# Side-chain edits in a minibinder against a Dactylosporangium DJ-1/PfpI domain-containing protein

Target sequence: MSLSNRSIVVFAFDGYQELEFWYPVLRAREEGAEVKVVAPGDGPCESHLGYPILGDTVPDEVVSEDVDALVVPGTVTGRPAVSDEQVALLRRLRAAEVPIFASGSGAHLVRELVLDVDPDRVAVDADALPSLFTRLRTELAG

Starting minibinder, 77 residues: MSEAYERLIREMKEEDDAEEIIYLGLKAIVSGVLSEEEAEKVFDILEEVARDRPEWRDYIRRFRERYRRAFRRLRAQ

Structure prediction before any mutation:
């Protein structure tokens, strides 16, 4: 499995876009990665289609040295409702040079918060999600 | 069957990777370009493609249930 022993953090937001969240999660797990979902709070986030997800851990418990990549999916409408704790984690991971991958309005959020985003780590629409995952896999496998 | 459906089926037949076939189908369903009948036929294909991939199959089946509930709600208006 090409991502064996890799650890990926994925942000969840209320109103998350189903494919922007689940495509990278399912692909990464199938390739052997451990994927941890980090939500803004303790309650569930629902997708734009009503699919609930709970965070696997809280932002303050994430150790940046244990994270190989961050994935920031978007929401269907508006700016993702990011928590202060998620912002702090994103900035810690950026400072640790953990690669950040983003899609849709999640990419806009990351650019707003950390200024510089590699355009090859951004999926601007649904057609680009496979290419985004390919880039993530290439960076982490080798 | 619509032009969107026929194009989707053609694209799925040209794809060798199960993951990409599943992605194409789910994308089309989420986009809303398919009728209910067309979406159900696509779900049948996706469940068959994912028969040996338990996590994908479970996700597809749960997605299908959500799709059916949403579509029935719209029809009840």
């Amino acid at each position: 499995m090409s991502l064996s022993n890799r650890s990926i953090v994925v942000f969840a937001f209320d109103g998350y876009q189903e494919l922007e969240f689940w495509y990278p999660v399912l692909r990464a797990r199938e390739e052997g990665a451990e994927v941890k979902v980090v939500a803004p709070g303790d309650g569930p986030c629902e997708s734009h289609l009503g699919y609930p997800i709970l965070g696997d851990t809280v932002p303050d418990e994430v150790v940046s040295e244990d994270v190989d990549a961050l994935v920031v999916p978007g929401t269907v409408t508006g700016r993702p409702a990011v928590s202060d704790e998620q912002v702090a984690l994103l900035r810690r991971l950026r400072a640790a040079e953990v690669p950040i991958f983003a899609s849709g309005s999640g990419a806009h959020l990351v650019r707003e918060l950390v200024l510089d985003v590699d355009p090859d780590r951004v999926a601007v629409d649904a057609d680009a999600l496979p290419s985004l995952f390919t880039r993530l896999r290439t960076e982490l496998a080798g | 069957m619509s032009e969107a459906y026929e194009r989707l089926i053609r694209e799925m037949k040209e794809e060798d990777d199960a993951e990409e076939i599943i992605y194409l189908g789910l994308k089309a369903i989420v986009s809303g370009v398919l009728s209910e009948e067309e979406a159900e036929k696509v779900f049948d294909i996706l469940e068959e493609v994912a028969r040996d991939r338990p996590e994908w199959r479970d996700y597809i089946r749960r997605f299908r249930e959500r799709y059916r509930r949403a579509f029935r709600r719209l029809r009840a208006q």

The target site centres on a helical stretch where Leu19, Trp22, Tyr23 and Leu26 lie among the charged Glu18, Arg27, Arg29 and Glu30. A loop and strand from His48 to Tyr51 and a helical segment from Ala126 to Pro130 complete it.

All structures and binding effects here are inferred by computation, not observed. Each trial is compared with the parent sequence, meaning the best design so far. From here on, residues belong to the binder unless marked as the target's.

## Trial 1: Arg53Asn

Arg53Asn, in a binder loop, reduces predicted binding. It removes a positive charge, but neither version can be placed reliably on the target, so contacts offer no explanation.

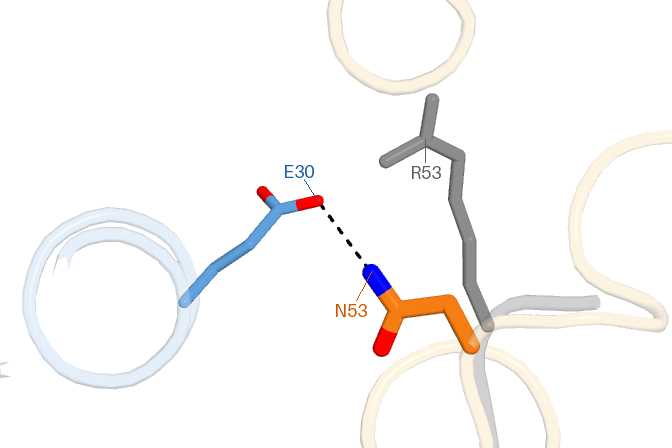
Arg53Asn with target Glu30, showing the old side chain in gray, the new one in orange and the target in blue. Only one of the repeated predictions is pictured each time, with dashes for its possible hydrogen bonds; the text counts only contacts that most of the models share.

## Trial 2: Glu55Asp/Arg62Trp

Glu55Asp/Arg62Trp, both in helix 4, lowers predicted affinity. One edit shortens an acid and the other trades a charge for a bulky ring. The binding geometry remains uncertain, and the starting design stays the parent sequence.

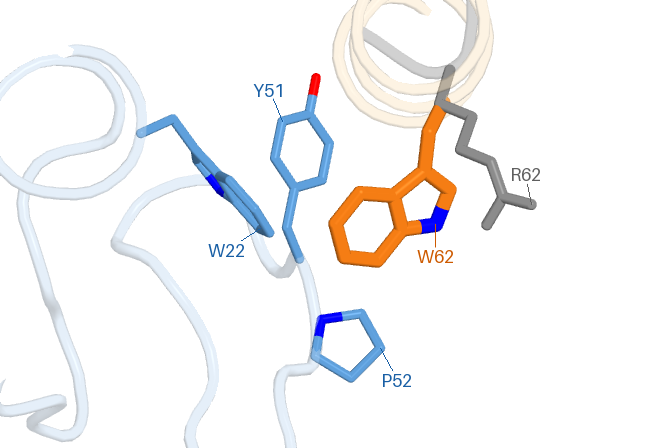
Arg62Trp with target Trp22, Tyr51 and Pro52.

## Trial 3: Tyr23Phe

Tyr23Phe, in helix 2, greatly improves predicted binding. The binder now takes a well-defined position, with Phe23 against target Leu19, Tyr23, Ala126, Leu129 and Pro130. Only a hydroxyl is removed, which suggests that this largely nonpolar pocket accepts the ring but cannot repay the cost of stripping water from a polar group. The edit is carried forward.

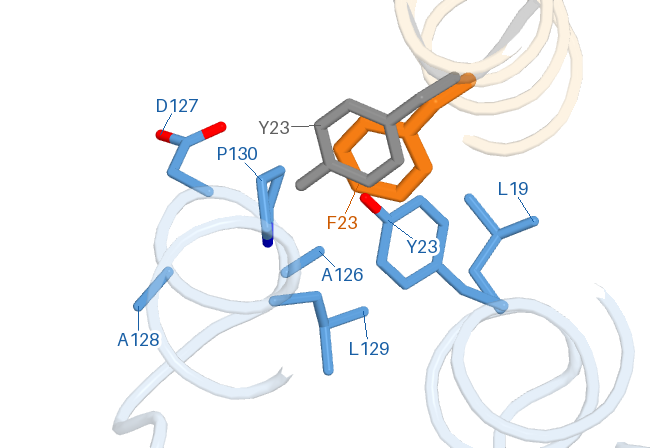
Tyr23Phe with target Leu19, Tyr23 and Ala126 through Pro130.

## Trial 4: Phe23Asp/Glu55Asp

Phe23Asp/Glu55Asp is expected to hurt badly. In the parent sequence, Phe23 fills its pocket while Glu55 touches target Leu26 and forms a salt bridge with target Arg29. The variant has no dependable placement. Burying a carboxylate is a plausible cause, though the shorter acid at 55 may contribute.

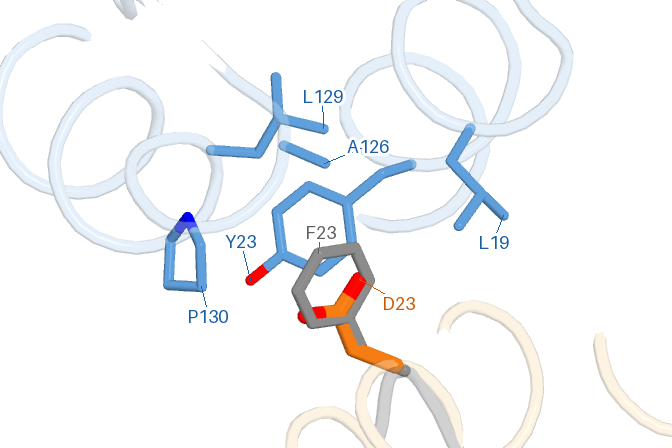
Phe23Asp laid onto the parent's pose, with target Leu19, Tyr23, Ala126, Leu129 and Pro130.

## Trial 5: Phe23Gln

With Phe23Gln, predicted affinity is far lower. The defined arrangement around the ring gives way to an uncertain one. Glutamine is neutral, so the pocket seems to need nonpolar bulk as well as an absence of charge.

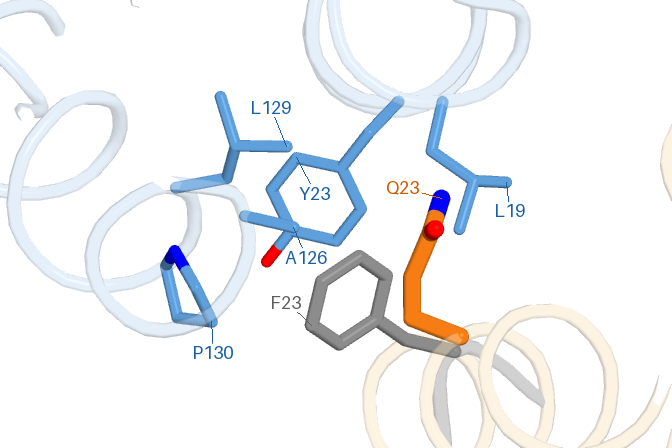
Phe23Gln overlaid on the parent's pose, with target Leu19, Tyr23, Ala126, Leu129 and Pro130.

## Trial 6: Lys27Glu

Lys27Glu, in helix 2, reduces predicted binding. Both side chains rest on target Leu19, but lysine's salt bridge to target Asp127 becomes a close approach of negative charges, the likely penalty. Glu20 also loses its hydrogen bond to target Tyr23 and its salt bridge to target Arg27.

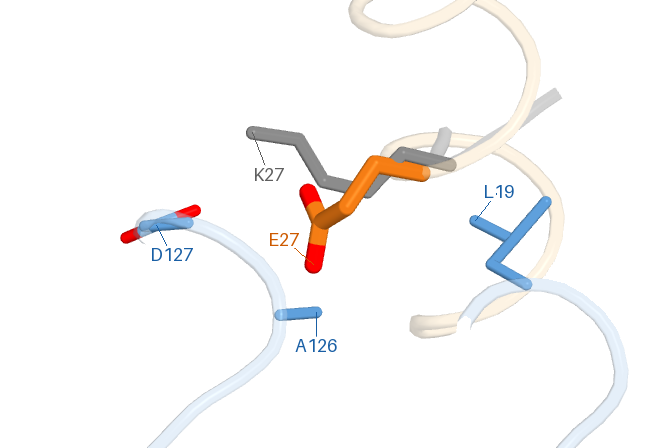
Lys27Glu with target Leu19, Ala126 and Asp127.

## Trial 7: Glu55Gln/Trp56Met

Glu55Gln/Trp56Met sharply lowers predicted affinity. In the parent sequence, Glu55 pairs with target Arg29, while Trp56 lies against target Leu26 and Arg27 and hydrogen-bonds to target Glu30. Without the charge and the indole ring, the model finds no convincing complex, but the two effects cannot be separated.

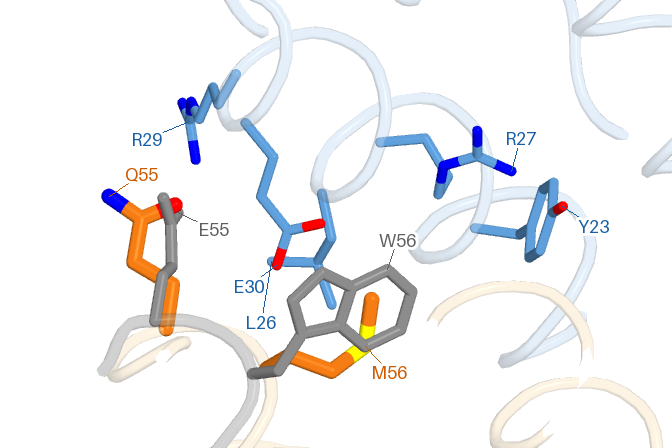
Glu55Gln/Trp56Met with target Tyr23, Leu26, Arg27, Arg29 and Glu30.

## Trial 8: Glu20Asp/Arg66Lys

Glu20Asp/Arg66Lys leaves predicted binding about unchanged. In helix 2, Asp20 gives up glutamate's contacts with target Tyr23, Arg27 and Pro130. In helix 4, Arg66 pairs with target Glu18 and leans on target Tyr51, whereas lysine only grazes target Gly50 and Pro52. These salt bridges appear dispensable, perhaps because water competes for the charges. Neither edit is kept.

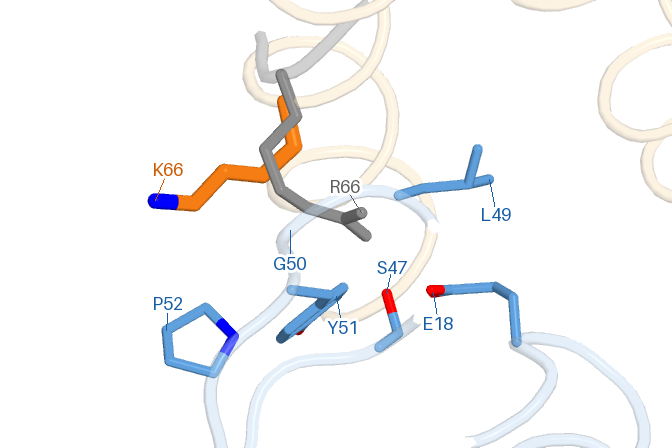
Arg66Lys with target Glu18, Gly50, Tyr51 and Pro52.

## Trial 9: Tyr59Arg

Tyr59Arg, in helix 4, greatly reduces predicted binding. Tyrosine hydrogen-bonds to target Glu18 and nestles against it and target Trp22, Leu26 and Tyr51. Arginine could in principle pair with that acid, yet no reliable complex emerges, suggesting that the ring's packing matters.

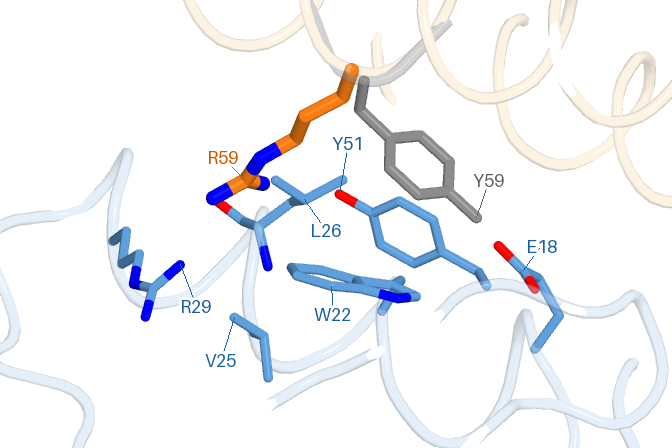
Tyr59Arg laid onto the parent's pose, with target Glu18, Trp22, Leu26 and Tyr51.

## Trial 10: Arg66Met

After Arg66Met, predicted affinity is essentially the same. Methionine forfeits the salt bridge to target Glu18 and lies on target Gly50 and Tyr51, while Glu19 gains a salt bridge to target Arg27. Position 66 apparently needs no positive charge, but the parent sequence stays as it is.

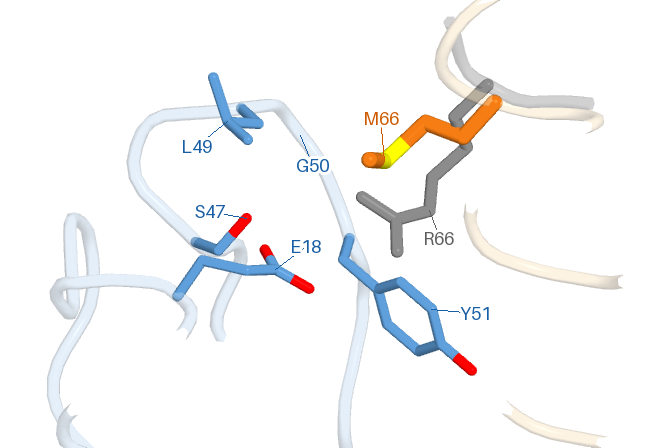
Arg66Met with target Glu18, Gly50 and Tyr51.

## Trial 11: Val30Phe/Phe63Val

Val30Phe/Phe63Val is expected to hurt. In helix 2, Phe30 keeps valine's contacts with target Leu19 and Leu49 and adds target Glu18. In helix 4, Val63 loses the hold that phenylalanine has on target Glu18 and Leu49. Moving the ring between helices may leave a gap at 63, crowd position 30, or both.

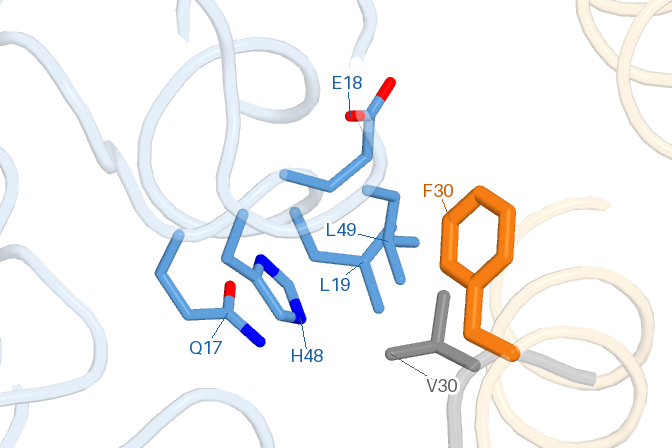
Val30Phe with target Glu18, Leu19 and Leu49.

## Trial 12: Glu55Asp/Arg66Ala

Glu55Asp/Arg66Ala gives much lower predicted affinity. Asp55 scarcely reaches target Leu26 and Arg29, Ala66 retains only target Tyr51, and both positions lose their salt bridges. Shortening both side chains probably leaves the site less well covered, though neither edit is tested alone.

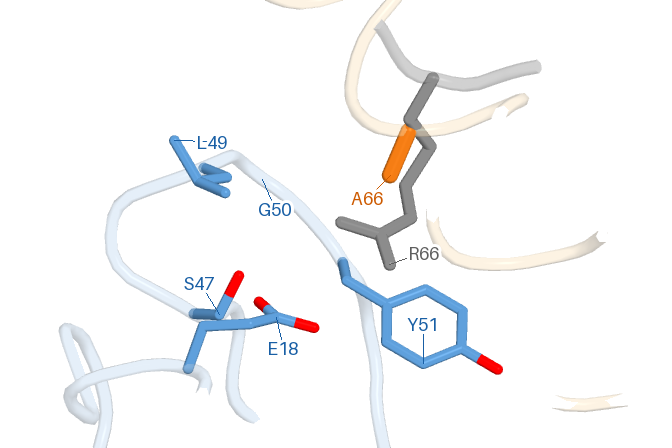
Arg66Ala with target Glu18, Leu49 and Tyr51.

## Trial 13: Trp56Arg

Trp56Arg strongly reduces predicted binding. The indole that covers target Leu26 and Arg27 and bonds to target Glu30 is gone, and the binder's placement becomes uncertain. Arginine probably replaces that broad surface poorly, and would bring positive charge near target Arg27.

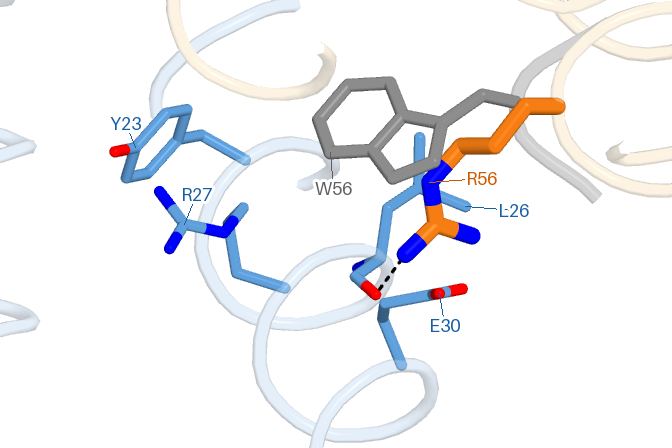
Trp56Arg with target Tyr23, Leu26, Arg27 and Glu30.

## Trial 14: Tyr59Asn

Tyr59Asn is expected to hurt severely. The variant has no trustworthy docked position. Asparagine can form hydrogen bonds, but is probably too small to span target Glu18, Trp22, Leu26 and Tyr51 as tyrosine does. Like arginine, it lacks the aromatic ring.

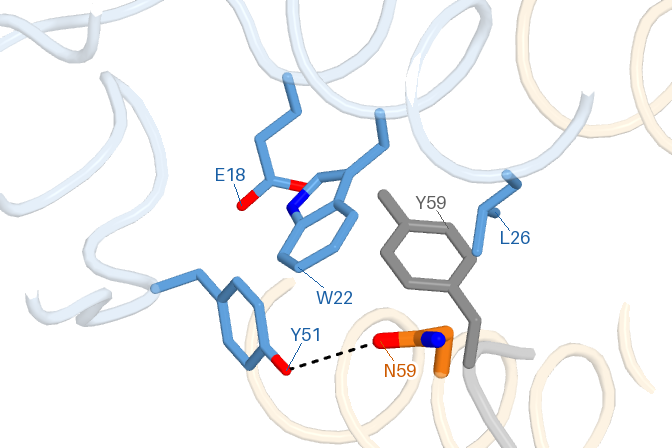
Tyr59Asn with target Glu18, Trp22, Leu26 and Tyr51.

## Trial 15: Glu19Leu

Glu19Leu, in helix 2, improves predicted binding. Glutamate touches target Arg27 but sits near the like charge of target Glu30. Leucine packs against both, and Asp17 gains a salt bridge to target Arg27. Relief of repulsion is a reasonable explanation, and Leu19 joins the parent sequence.

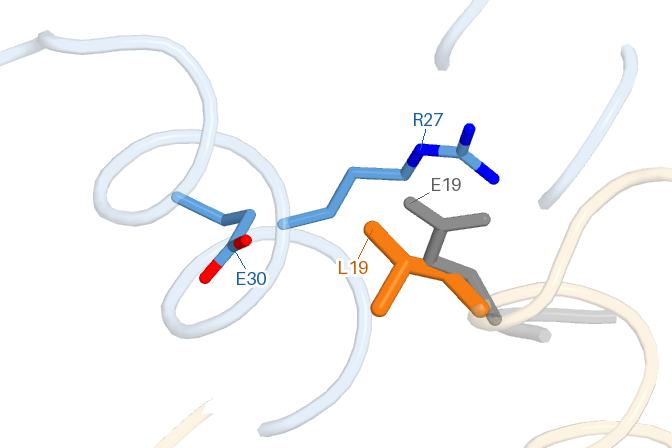
Glu19Leu with target Arg27 and Glu30.

## Trial 16: Arg66Val

With Arg66Val, predicted affinity is far higher. Valine drops the salt bridge to target Glu18 and sits on target Gly50 and Tyr51. Val30 gains packing against target Glu18 and Leu49, and Trp56 recovers its hydrogen bond to target Glu30, although Asp17, Leu19 and Glu20 lose contacts.

Methionine touches the same target residues without benefit in an earlier parent sequence, so valine's compact shape may be what lets the helices settle better. The edit is carried forward.

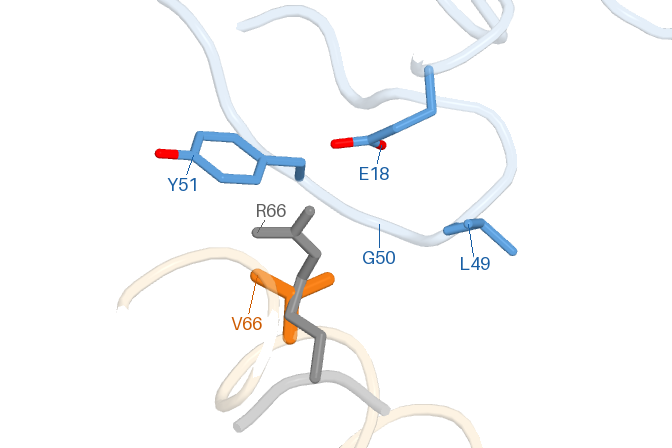
Arg66Val with target Glu18, Leu49, Gly50 and Tyr51.

## Trial 17: Glu55Leu/Tyr67Ile

Glu55Leu/Tyr67Ile, both in helix 4, is expected to help. In this parent sequence, Glu55 touches target Arg29 without a salt bridge, and leucine extends that packing to target Glu30. Ile67 brushes target Leu49, whereas tyrosine makes no lasting contact, and Val66 now reaches that leucine too. Added nonpolar contact at either position could account for the gain, and both edits are kept.

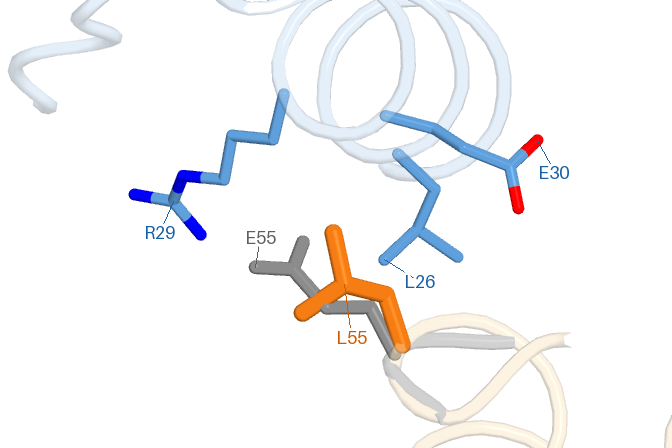
Glu55Leu with target Leu26, Arg29 and Glu30.

## Trial 18: Val66Glu

Val66Glu lowers predicted affinity. Valine covers target Leu49, Gly50 and Tyr51, while glutamate keeps only the tyrosine, which Phe63 no longer touches. Lost packing is the likely cost, possibly compounded by placing an acid in the vicinity of target Glu18.

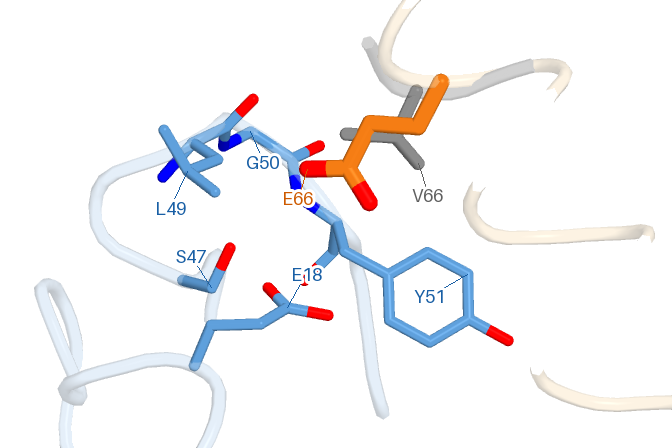
Val66Glu with target Glu18, Leu49, Gly50 and Tyr51.

## Trial 19: Tyr59Gly/Val66Ile

Tyr59Gly/Val66Ile greatly reduces predicted binding. Glycine loses the hydrogen bond to target Glu18 and nearly all of tyrosine's packing, and may also loosen the helix. Ile66 still meets target Leu49 and Tyr51, while Phe23 loses target Leu129 and Pro130. The other edits at 59 make glycine the likelier cause, but isoleucine's own effect is unknown.

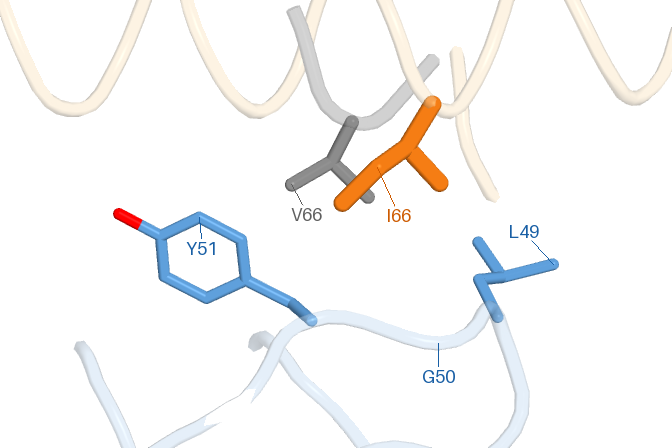
Val66Ile with target Leu49, Gly50 and Tyr51.

## The best design and what the target favors

The best design carries Glu19Leu/Tyr23Phe/Glu55Leu/Arg66Val/Tyr67Ile. Its predicted binding is far better than the start's, and its interface is modelled with confidence.

Final sequence: MSEAYERLIREMKEEDDALEIIFLGLKAIVSGVLSEEEAEKVFDILEEVARDRPLWRDYIRRFREVIRRAFRRLRAQ

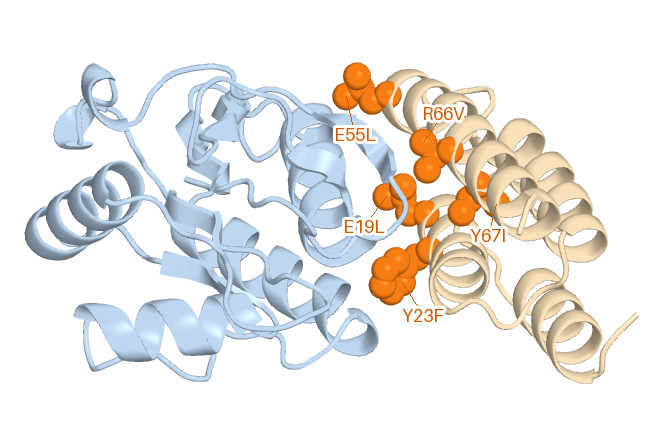
The final complex, with the target in pale blue, the binder in pale orange and side chains that differ from the start as orange spheres.

The predictions favor an aromatic core on helices 2 and 4. Phe23 fits against target Tyr23, Leu129 and Pro130. Trp56 and Tyr59 combine broad packing around target Leu26 with hydrogen bonds to target Glu30 and Glu18, respectively. Beside them, Leu26 and Val30 cover target Leu19, while Phe63 meets target Glu18, Leu49 and Tyr51.

Around that core, they favor compact, nonpolar valine at 66 against target Leu49 through Tyr51, leucine at 19 against target Arg27, and Leu55 with Ile67 as a pair. Positive charge is preferred at Lys27 and Arg53, which pair with target Asp127 and Glu30 in the final model.

The predictions argue against polar groups at 23, even tyrosine's hydroxyl, and against acids at 19, 27 or 66. They also disfavor removing the rings at 56 or 59, or swapping the small and large side chains at 30 and 63.